# Mutating a helical minibinder against Sigma-70 region 4 type 2

Target, Sigma-70 region 4 type 2 from Sporomusaceae: MITVRETKFDEYQYEEIANAIKQYQQVRSSLEYITTRLDRIGKTGARTAKEDLLCILVDIDQGIKCLTPRQKKVIVLLTQGYQYEEISAILGISSATAASHACQAFTRLTDYLNQRSKSIH

Starting binder: SEDFAEFMSRQFEEADRELEKNLSDDEAALIILRVAKNVLDELEREATEGLSKRLASLMREFFDEIEESIDEFLQ

Backbone model:
């Protein structure tokens, strides 16, 4: 039987991970702002969606630690908002080499996150 | 990009000025949630698909849980 619903959020796709890395700072900054201000007025506590969100961010952080040094440098610069041409200039490598490191990193992170998701549940 | 970073900075600064007023905890929480939703709407506008959409969905669910705790006695 073919399912009627599309597969969403079941398994991470490469493009999902690539986009998340590029938006990482914005998501983390927003969460930090909200959490800090809510703490001041005592409105914080264990929230199911907040914990799920934090778990994903922690898993991304752990996955980055498993990258090769060169892959890690490229990914960290992407999380800071740099474009590939800027990364190329900063690291002294070609844009093709930077893109190759990023592609390898996105593949490794995607595999890592999917293994973590299956292991937890 | 830097345009989104400037947008976020303006949203946060405006909210912090309002939060300096003599507000109840619920009023302060509503201001915080308004800013969070504005930033989330802009993030969703820049995101196309994928994990950014999943993260936005979780952030919106988190905000809804907090908002429900504020409005529980008014409904």
């Amino acid at each position: 039987m073919i399912t009627v619903r599309e597969t969403k959020f079941d398994e991470y796709q490469y493009e999902e991970i690539a986009n998340a890395i590029k938006q990482y700072q914005q998501v983390r900054s927003s969460l930090e702002y909200i959490t800090t201000r809510l703490d001041r007025i005592g409105k914080t506590g264990a929230r199911t969606a907040k914990e799920d969100l934090l778990c994903i961010l922690v898993d991304i952080d752990q996955g980055i630690k498993c990258l090769t040094p060169r892959q890690k440098k490229v990914i960290v610069l992407l999380t800071q908002g740099y474009q590939y041409e800027e990364i190329s200039a900063i690291l002294g490598i070609s844009s093709a080499t930077a893109a190759s490191h990023a592609c390898q990193a996105f593949t490794r992170l995607t595999d890592y996150l999917n293994q973590r998701s299956k292991s937890i549940h | 990009s830097e345009d989104f970073a400037e947008f976020m900075s303006r949203q946060f600064e405006e909210a912090d000025r309002e939060l300096e007023k003599n507000l109840s905890d619920d009023e302060a929480a509503l201001i915080i949630l308004r800013v969070a939703k504005n930033v989330l709407d802009e993030l969703e506008r820049e995101a196309t698909e994928g994990l950014s959409k999943r993260l936005a969905s979780l952030m919106r669910e988190f905000f809804d849980e907090i908002e429900e705790s504020i409005d529980e006695f008014l409904q």

The site was a largely helical surface of the target, met by all three binder helices. Binder helix 1 lay along target Gln26, Tyr33 and Arg37. Helix 2 covered target Ile34, Leu38 and Ile41 and formed a salt bridge with Lys43. Helix 3 ran from target Tyr12 and Glu16 across Leu53 and Ile56 to Leu31 and Ile34.

All structures here were modelled, and every statement about binding is a prediction drawn from those models, not a measurement. Each round introduced binder mutations into the best design so far, called the reference, and was judged against it.

## Round 1: Phe62→Tyr, Phe63→Asp

With Phe62→Tyr and Phe63→Asp, the binder was predicted to bind far more weakly. In the reference, binder Phe62 lay against target Leu31 and Lys50, and Phe63 against target Ile34. The variant could not be placed reliably. A charged aspartate seems ill suited to this oily patch, though the added hydroxyl at 62 may have contributed.

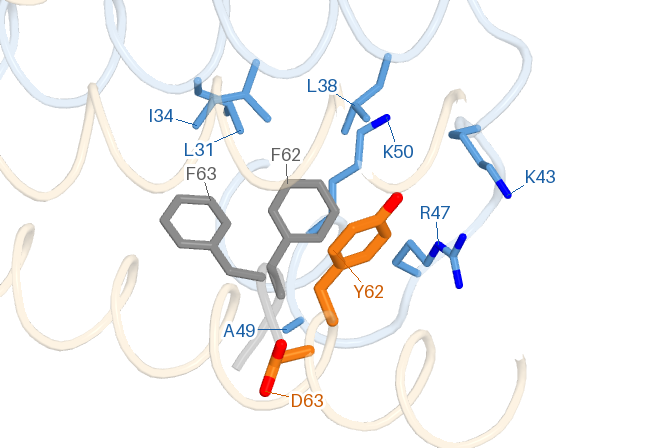
Phe62→Tyr and Phe63→Asp laid onto the reference pose near target Leu31, Ile34 and Lys50, with old side chains gray, new ones orange and target residues blue. Each close-up shows one of several predicted models, with close polar atoms joined by dashes; only those that persist from model to model count as bonds in the text.

## Round 2: Met8→Glu, Ala28→Gly

Met8→Glu with Ala28→Gly left computed binding about level, and the reference stayed. Binder Glu8 traded methionine's packing on target Gln26 for hydrogen bonds to target Ser29 and Ser30. Gly28, lacking alanine's methyl, only grazed target Ile41. The polar gains may have offset the lost packing.

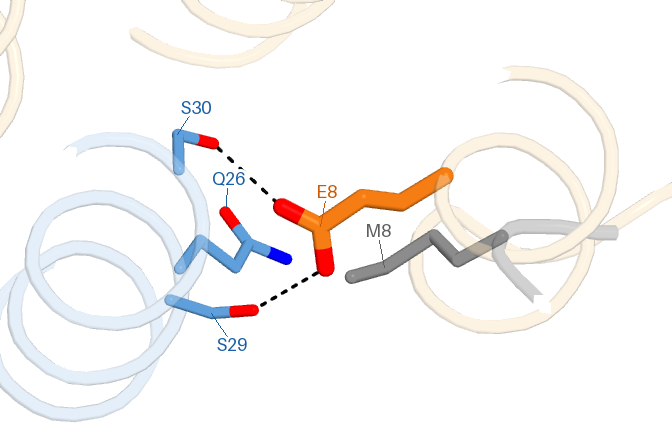
Met8→Glu beside target Gln26, Ser29 and Ser30.

## Round 3: Ala15→Leu, Ile70→Val

The calculation favored Ala15→Leu with Ile70→Val, and this became the reference. Binder Ile70 had made no lasting target contact, whereas Val70 rested against target Lys43, whose long side chain offers some nonpolar surface. Leu15 brushed target Tyr33, as alanine had, and also Arg37. Binder Leu51 gained target Ile60, while Ile32 lost target Ile34. A small resettling of the interface may explain the gain, which cannot be assigned to either mutation.

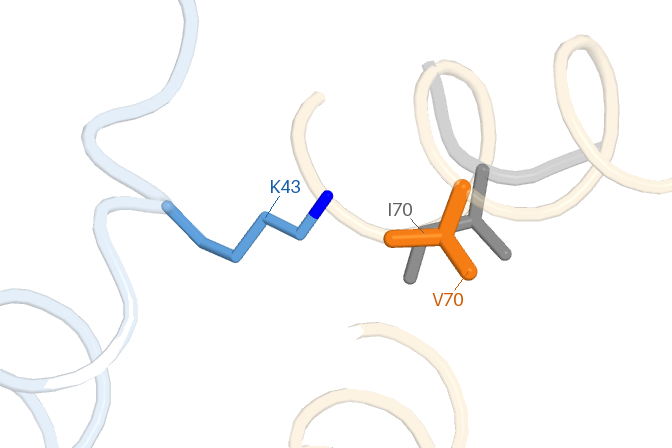
Ile70→Val beside target Lys43.

## Round 4: Met8→Gln, Leu55→Ala, Glu65→Val

Computed binding fell sharply with Met8→Gln, Leu55→Ala and Glu65→Val. No dependable pose emerged. Binder Met8 had contacted target Gln26 and Ser30, Leu55 target Ile56, and Glu65 target Ala46. Since position 8 had accepted a polar residue in round 2, the hydrophobic bulk lost at 55 is a likelier cause, though it was not tested alone.

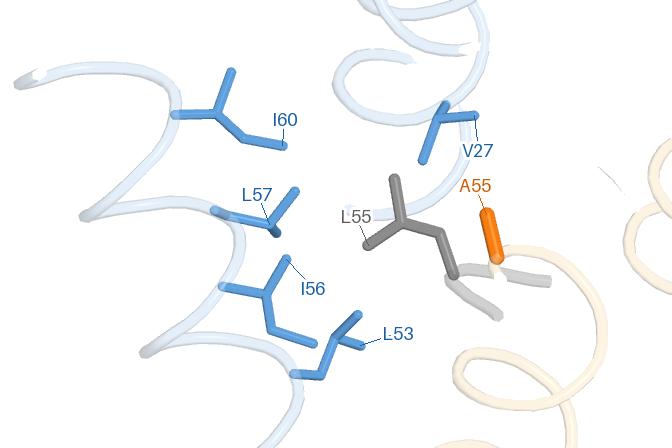
Leu55→Ala laid onto the reference pose near target Leu53, Ile56 and Ile60.

## Round 5: Ala36→Arg, Gly50→Ala, Phe62→Tyr

The combination of Ala36→Arg, Gly50→Ala and Phe62→Tyr was strongly disfavored. Its position on the target was uncertain. In the reference, binder Ala36 sat against target Ile34, Gly50 skimmed target Glu16, and Phe62 met target Thr35, Gly45 and Lys50. A long, charged arginine may not fit where a methyl had sufficed. Tyr62, also present in round 1, was another suspect.

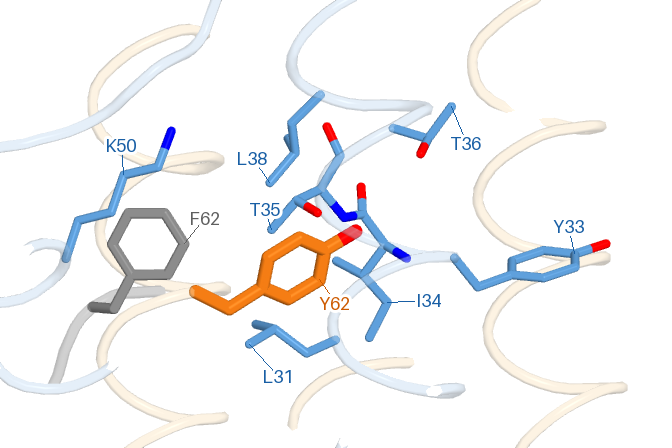
Phe62→Tyr laid onto the reference pose near target Leu31, Thr35 and Lys50.

## Round 6: Gly50→Phe, Phe62→Trp

A variant carrying Gly50→Phe and Phe62→Trp was predicted to bind much worse. Binder Phe50 made only glancing contact with target Asn19, in place of glycine's with Glu16. Trp62 kept target Thr35 and Lys50 and exchanged Gly45 for Leu31. Nearby, binder Leu51 lost target Tyr12 and Ile60, while Arg54 gained Tyr12 and a salt bridge to target Glu16. The larger rings may have shifted helix 3, but the contacts do not explain so large a drop.

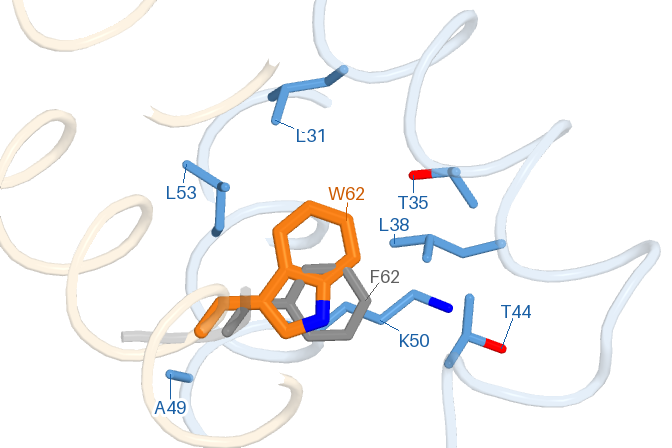
Phe62→Trp among target Leu31, Thr35 and Lys50.

## Round 7: Gly50→Arg, Ser52→Met, Leu55→Ile

Gly50→Arg, Ser52→Met and Leu55→Ile together raised computed binding and were carried forward. Where glycine had offered almost nothing, binder Arg50 formed a salt bridge with target Glu16, hydrogen-bonded to the backbone of target Asp10 and Glu11, and lay against Tyr12. A positive, hydrogen-donating side chain suits this acidic stretch.

Binder Met52 replaced serine's hydrogen bonds to target Gln23 and the Ala20 backbone with packing on Ala20 and Val27. Ile55 kept target Ile56 and added Tyr24. Any of the three could have contributed.

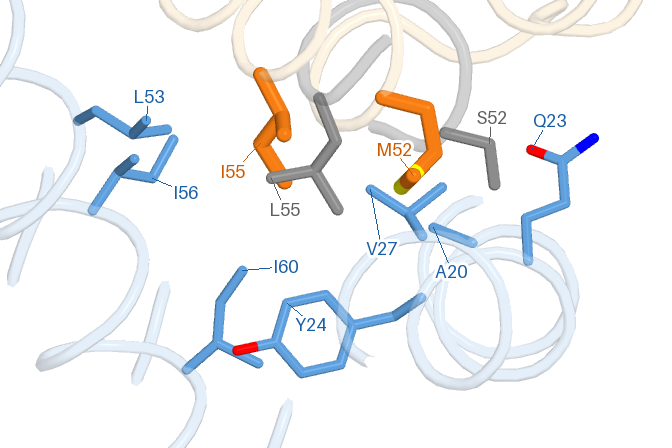
Leu55→Ile and Ser52→Met near target Ala20, Tyr24, Val27 and Ile56.

## Round 8: Glu46→Arg, Phe63→Leu

After Glu46→Arg and Phe63→Leu, the binder was expected to bind far more weakly. Binder Phe63 had spanned target Leu31, Ile34 and Leu38, but Leu63 held none of them consistently. Arg46 lost only glutamate's faint contact with target Gln23. This suggests that hydrophobicity was not enough at 63 and that the ring's reach mattered.

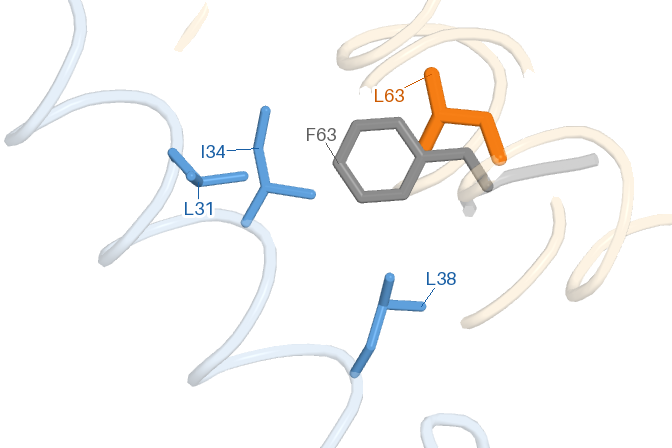
Phe63→Leu facing target Leu31, Ile34 and Leu38.

## Round 9: Ile55→Asn, Phe62→Gln

The calculation heavily disfavored Ile55→Asn with Phe62→Gln. It found no convincing bound arrangement. Binder Ile55 had packed against target Tyr24 and Ile56, and Phe62 against target Thr35 and Lys50. Both became amides, which are costly to bury without hydrogen-bond partners and probably replaced that packing poorly.

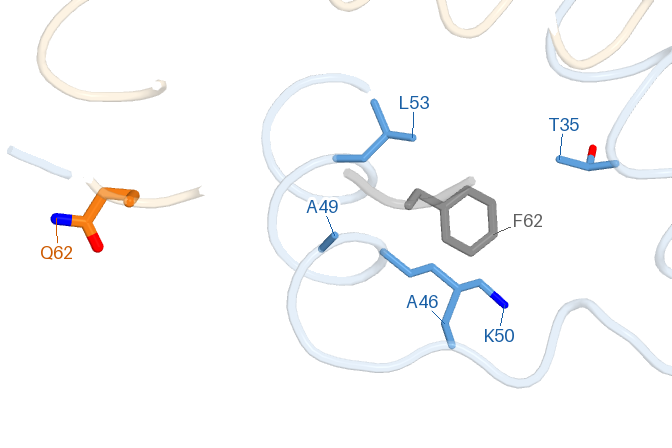
Phe62→Gln laid onto the reference pose near target Thr35, Lys50 and Leu53.

## Round 10: Asp25→Val, Leu58→Met

Computed binding went down with Asp25→Val and Leu58→Met. Binder Asp25 had rested on target Ile41, whereas Val25 only brushed Ile41 and Lys43. Met58 retained leucine's contacts with target Asp52 and Leu53 and added Ile56, but binder Phe63 lost target Leu31. That loss, or the removal of a negative charge near target Lys43, may have outweighed the added contact.

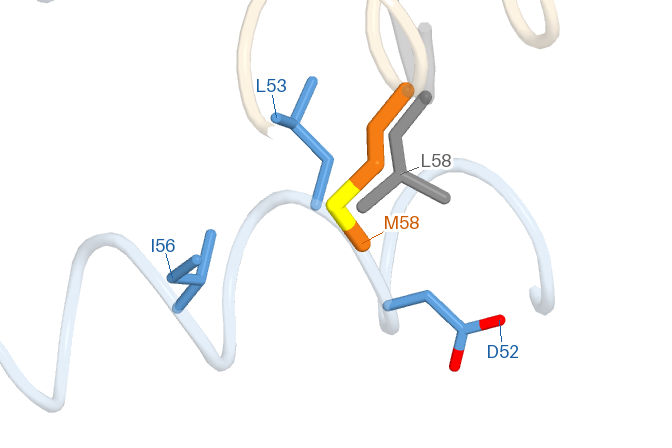
Leu58→Met against target Asp52, Leu53 and Ile56.

## Round 11: Ser1→Asp, Glu49→Asp, Ile55→Val

Ser1→Asp, Glu49→Asp and Ile55→Val made little difference to predicted binding and were not kept. Binder position 1 lost a marginal contact with target Gln26. Asp49 stayed against target Glu16 and exchanged Asn19 for Ala20. Val55 lost target Tyr24 but held Ile56, suggesting that a smaller branched hydrophobe could serve here.

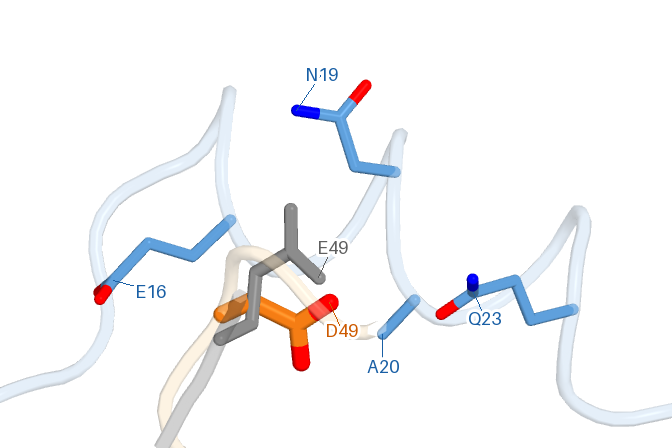
Glu49→Asp near target Glu16, Asn19 and Ala20.

## Round 12: Leu43→Arg, Glu49→Ser

The design with Leu43→Arg and Glu49→Ser was predicted to bind more tightly and became the reference. Binder Arg43 lay against target Val27 as leucine had, presumably through its aliphatic stem. Ser49 remained beside target Glu16 and turned a packing contact with Asn19 into a hydrogen bond. Unlike glutamate or aspartate, serine places no negative charge next to Glu16, which may have helped, although the two mutations were not separated.

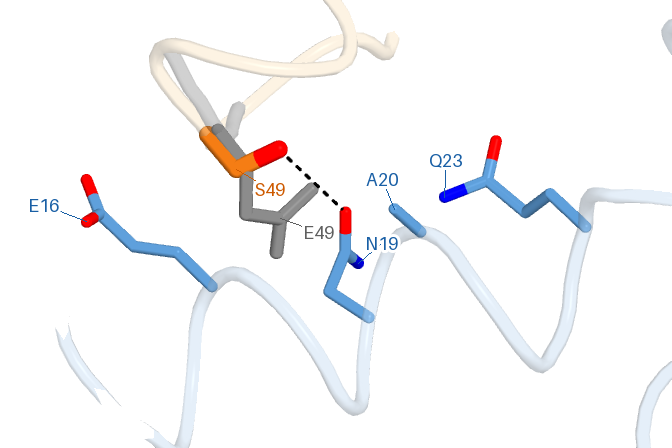
Glu49→Ser near target Glu16 and Asn19.

## Round 13: Phe63→Tyr

On its own, Phe63→Tyr was favored by the calculation, and it was retained. Binder Tyr63 covered target Leu31 and Ile34 just as phenylalanine had, preserving the ring absent in rounds 1 and 8. No hydrogen bond to the target appeared for its hydroxyl. Instead, binder Arg43 gained one to target Gln23, so the benefit may have been indirect.

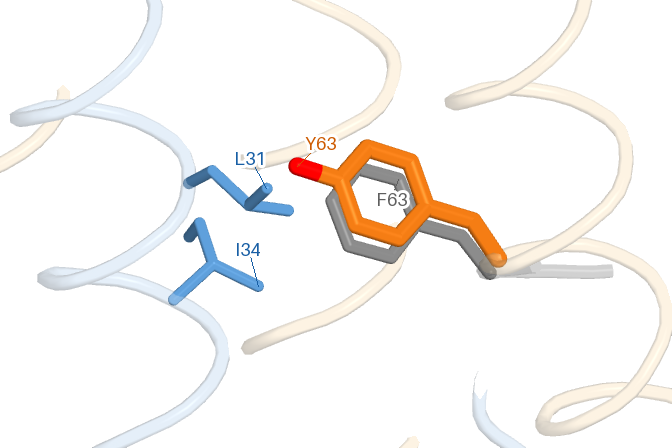
Phe63→Tyr against target Leu31 and Ile34.

## Round 14: Ala36→Met, Arg43→Ser

Ala36→Met with Arg43→Ser sent computed binding steeply down. The model gave no trustworthy placement. Binder Arg43 had hydrogen-bonded to target Gln23 and Gln26 while lying on Val27, a span that serine is too short to cover. Met36 also added bulk where alanine met target Ile34, so crowding was possible, as in round 5.

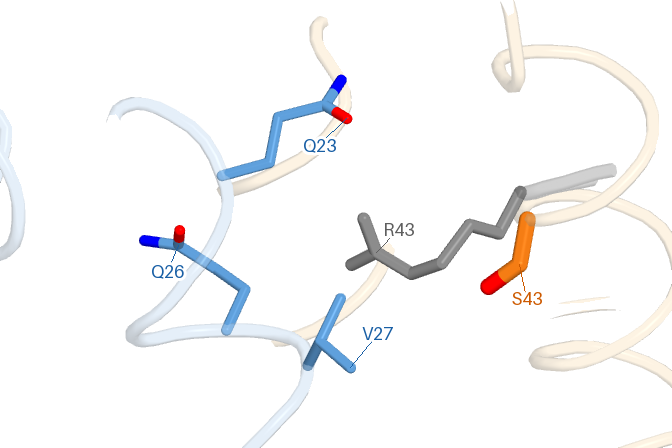
Arg43→Ser near target Gln23, Gln26 and Val27.

## Round 15: Phe12→Gln, Asp26→Glu, Thr48→Ile

Much weaker binding was predicted for Phe12→Gln, Asp26→Glu and Thr48→Ile. The pose was again unresolved. Binder Phe12 had packed across target Ser30, Tyr33 and Ile34, with a backbone hydrogen bond to Tyr33. Asp26 had paired with target Lys43, and Thr48 had scarcely reached target Asn19. Since Glu26 kept the charge, loss of the ring at 12 seems the most plausible cause, though it was not isolated.

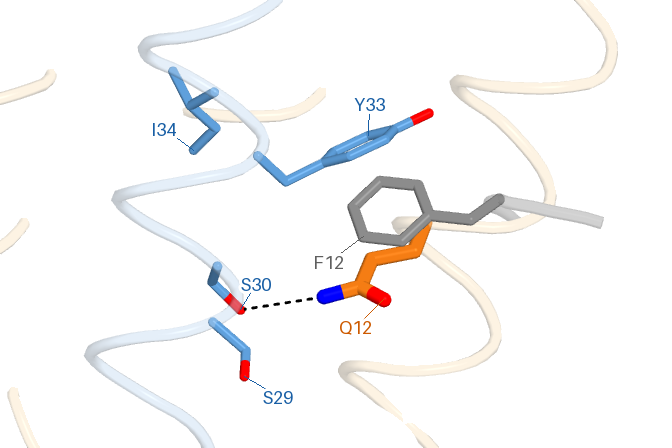
Phe12→Gln near target Ser30, Tyr33 and Ile34.

## Round 16: Met52→Phe, Ile55→Leu

Met52→Phe and Ile55→Leu were predicted to make binding far worse. Binder Phe52 kept target Gln23 but moved from Ala20 to Val27. Leu55 lost target Ile56 and only grazed Leu53. The hydrogen bonds from binder Arg43 to target Gln23 and from Ser49 to target Asn19 disappeared, as did Tyr63's contact with target Ile34. Leucine had served at 55 in earlier references, so the rigid ring at 52, alone or beside leucine, may have displaced the helix.

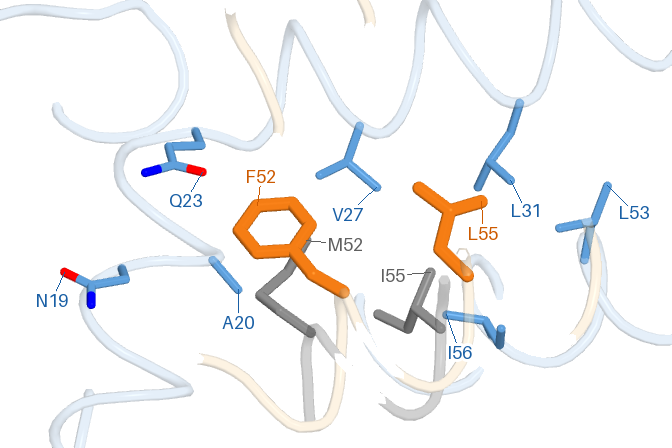
Met52→Phe and Ile55→Leu near target Ala20, Gln23, Val27, Leu53 and Ile56.

## Round 17: Ile32→Leu, Glu61→Tyr

The pair Ile32→Leu and Glu61→Tyr was strongly disfavored. No reliable complex was obtained. Binder Ile32 had nestled against target Ile34, Arg37 and Leu38, while Glu61 had no persistent target contact. Leucine's different branching may have spoiled a close fit, or the tyrosine may have intruded; the earlier contacts cannot distinguish these possibilities.

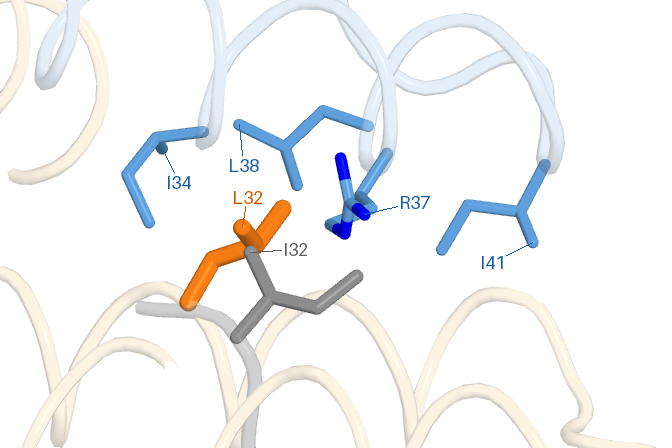
Ile32→Leu laid onto the reference pose near target Ile34, Arg37 and Leu38.

## The final design

The best design overall was the reference from round 13: SEDFAEFMSRQFEELDRELEKNLSDDEAALIILRVAKNVLDEREREATSRLMKRIASLMREFYDEIEESVDEFLQ

It carried Ala15→Leu, Leu43→Arg, Glu49→Ser, Gly50→Arg, Ser52→Met, Leu55→Ile, Phe63→Tyr and Ile70→Val. It was predicted to bind far better than the start, and its interface was modelled with confidence.

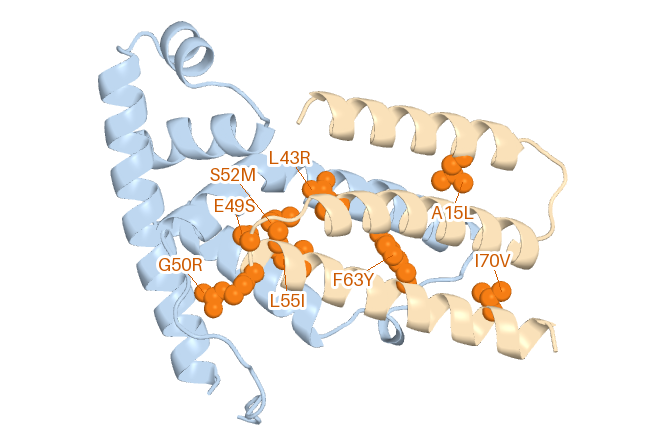
The whole final complex, with the target pale blue, the binder pale orange and side chains that differ from the start as orange spheres.

## What the predictions favor at this site

The predictions favored closely fitted hydrophobic residues over target Leu31, Ile34, Leu38, Leu53 and Ile56. In the binder, this meant phenylalanine at 12 and 62, tyrosine or secondarily phenylalanine at 63, isoleucine at 32, a small alanine at 36, and isoleucine or valine at 55. Binder Leu51, Leu58 and Met59 extended this surface, and flexible Met52 covered target Ala20.

Around that core, the favored designs matched the target's polar groups. Binder Arg50 engaged target Glu16 and the adjacent loop backbone, neutral Ser49 bonded to target Asn19, and Arg43 reached target Gln23 and Gln26. Binder Asp16 and Asp26 paired with target Arg37 and Lys43.

Disfavored designs had polar replacements at binder positions 12 or 55, alanine at 55, larger residues at 36, phenylalanine at 50 or 52, a short residue at 43, or no ring at 63. Every tested replacement of Phe62, even an aromatic one, also belonged to a disfavored design. These changes all came with other mutations, so they are patterns to avoid with some uncertainty about the cause. Only the predicted gain from Phe63→Tyr was established by a single mutation.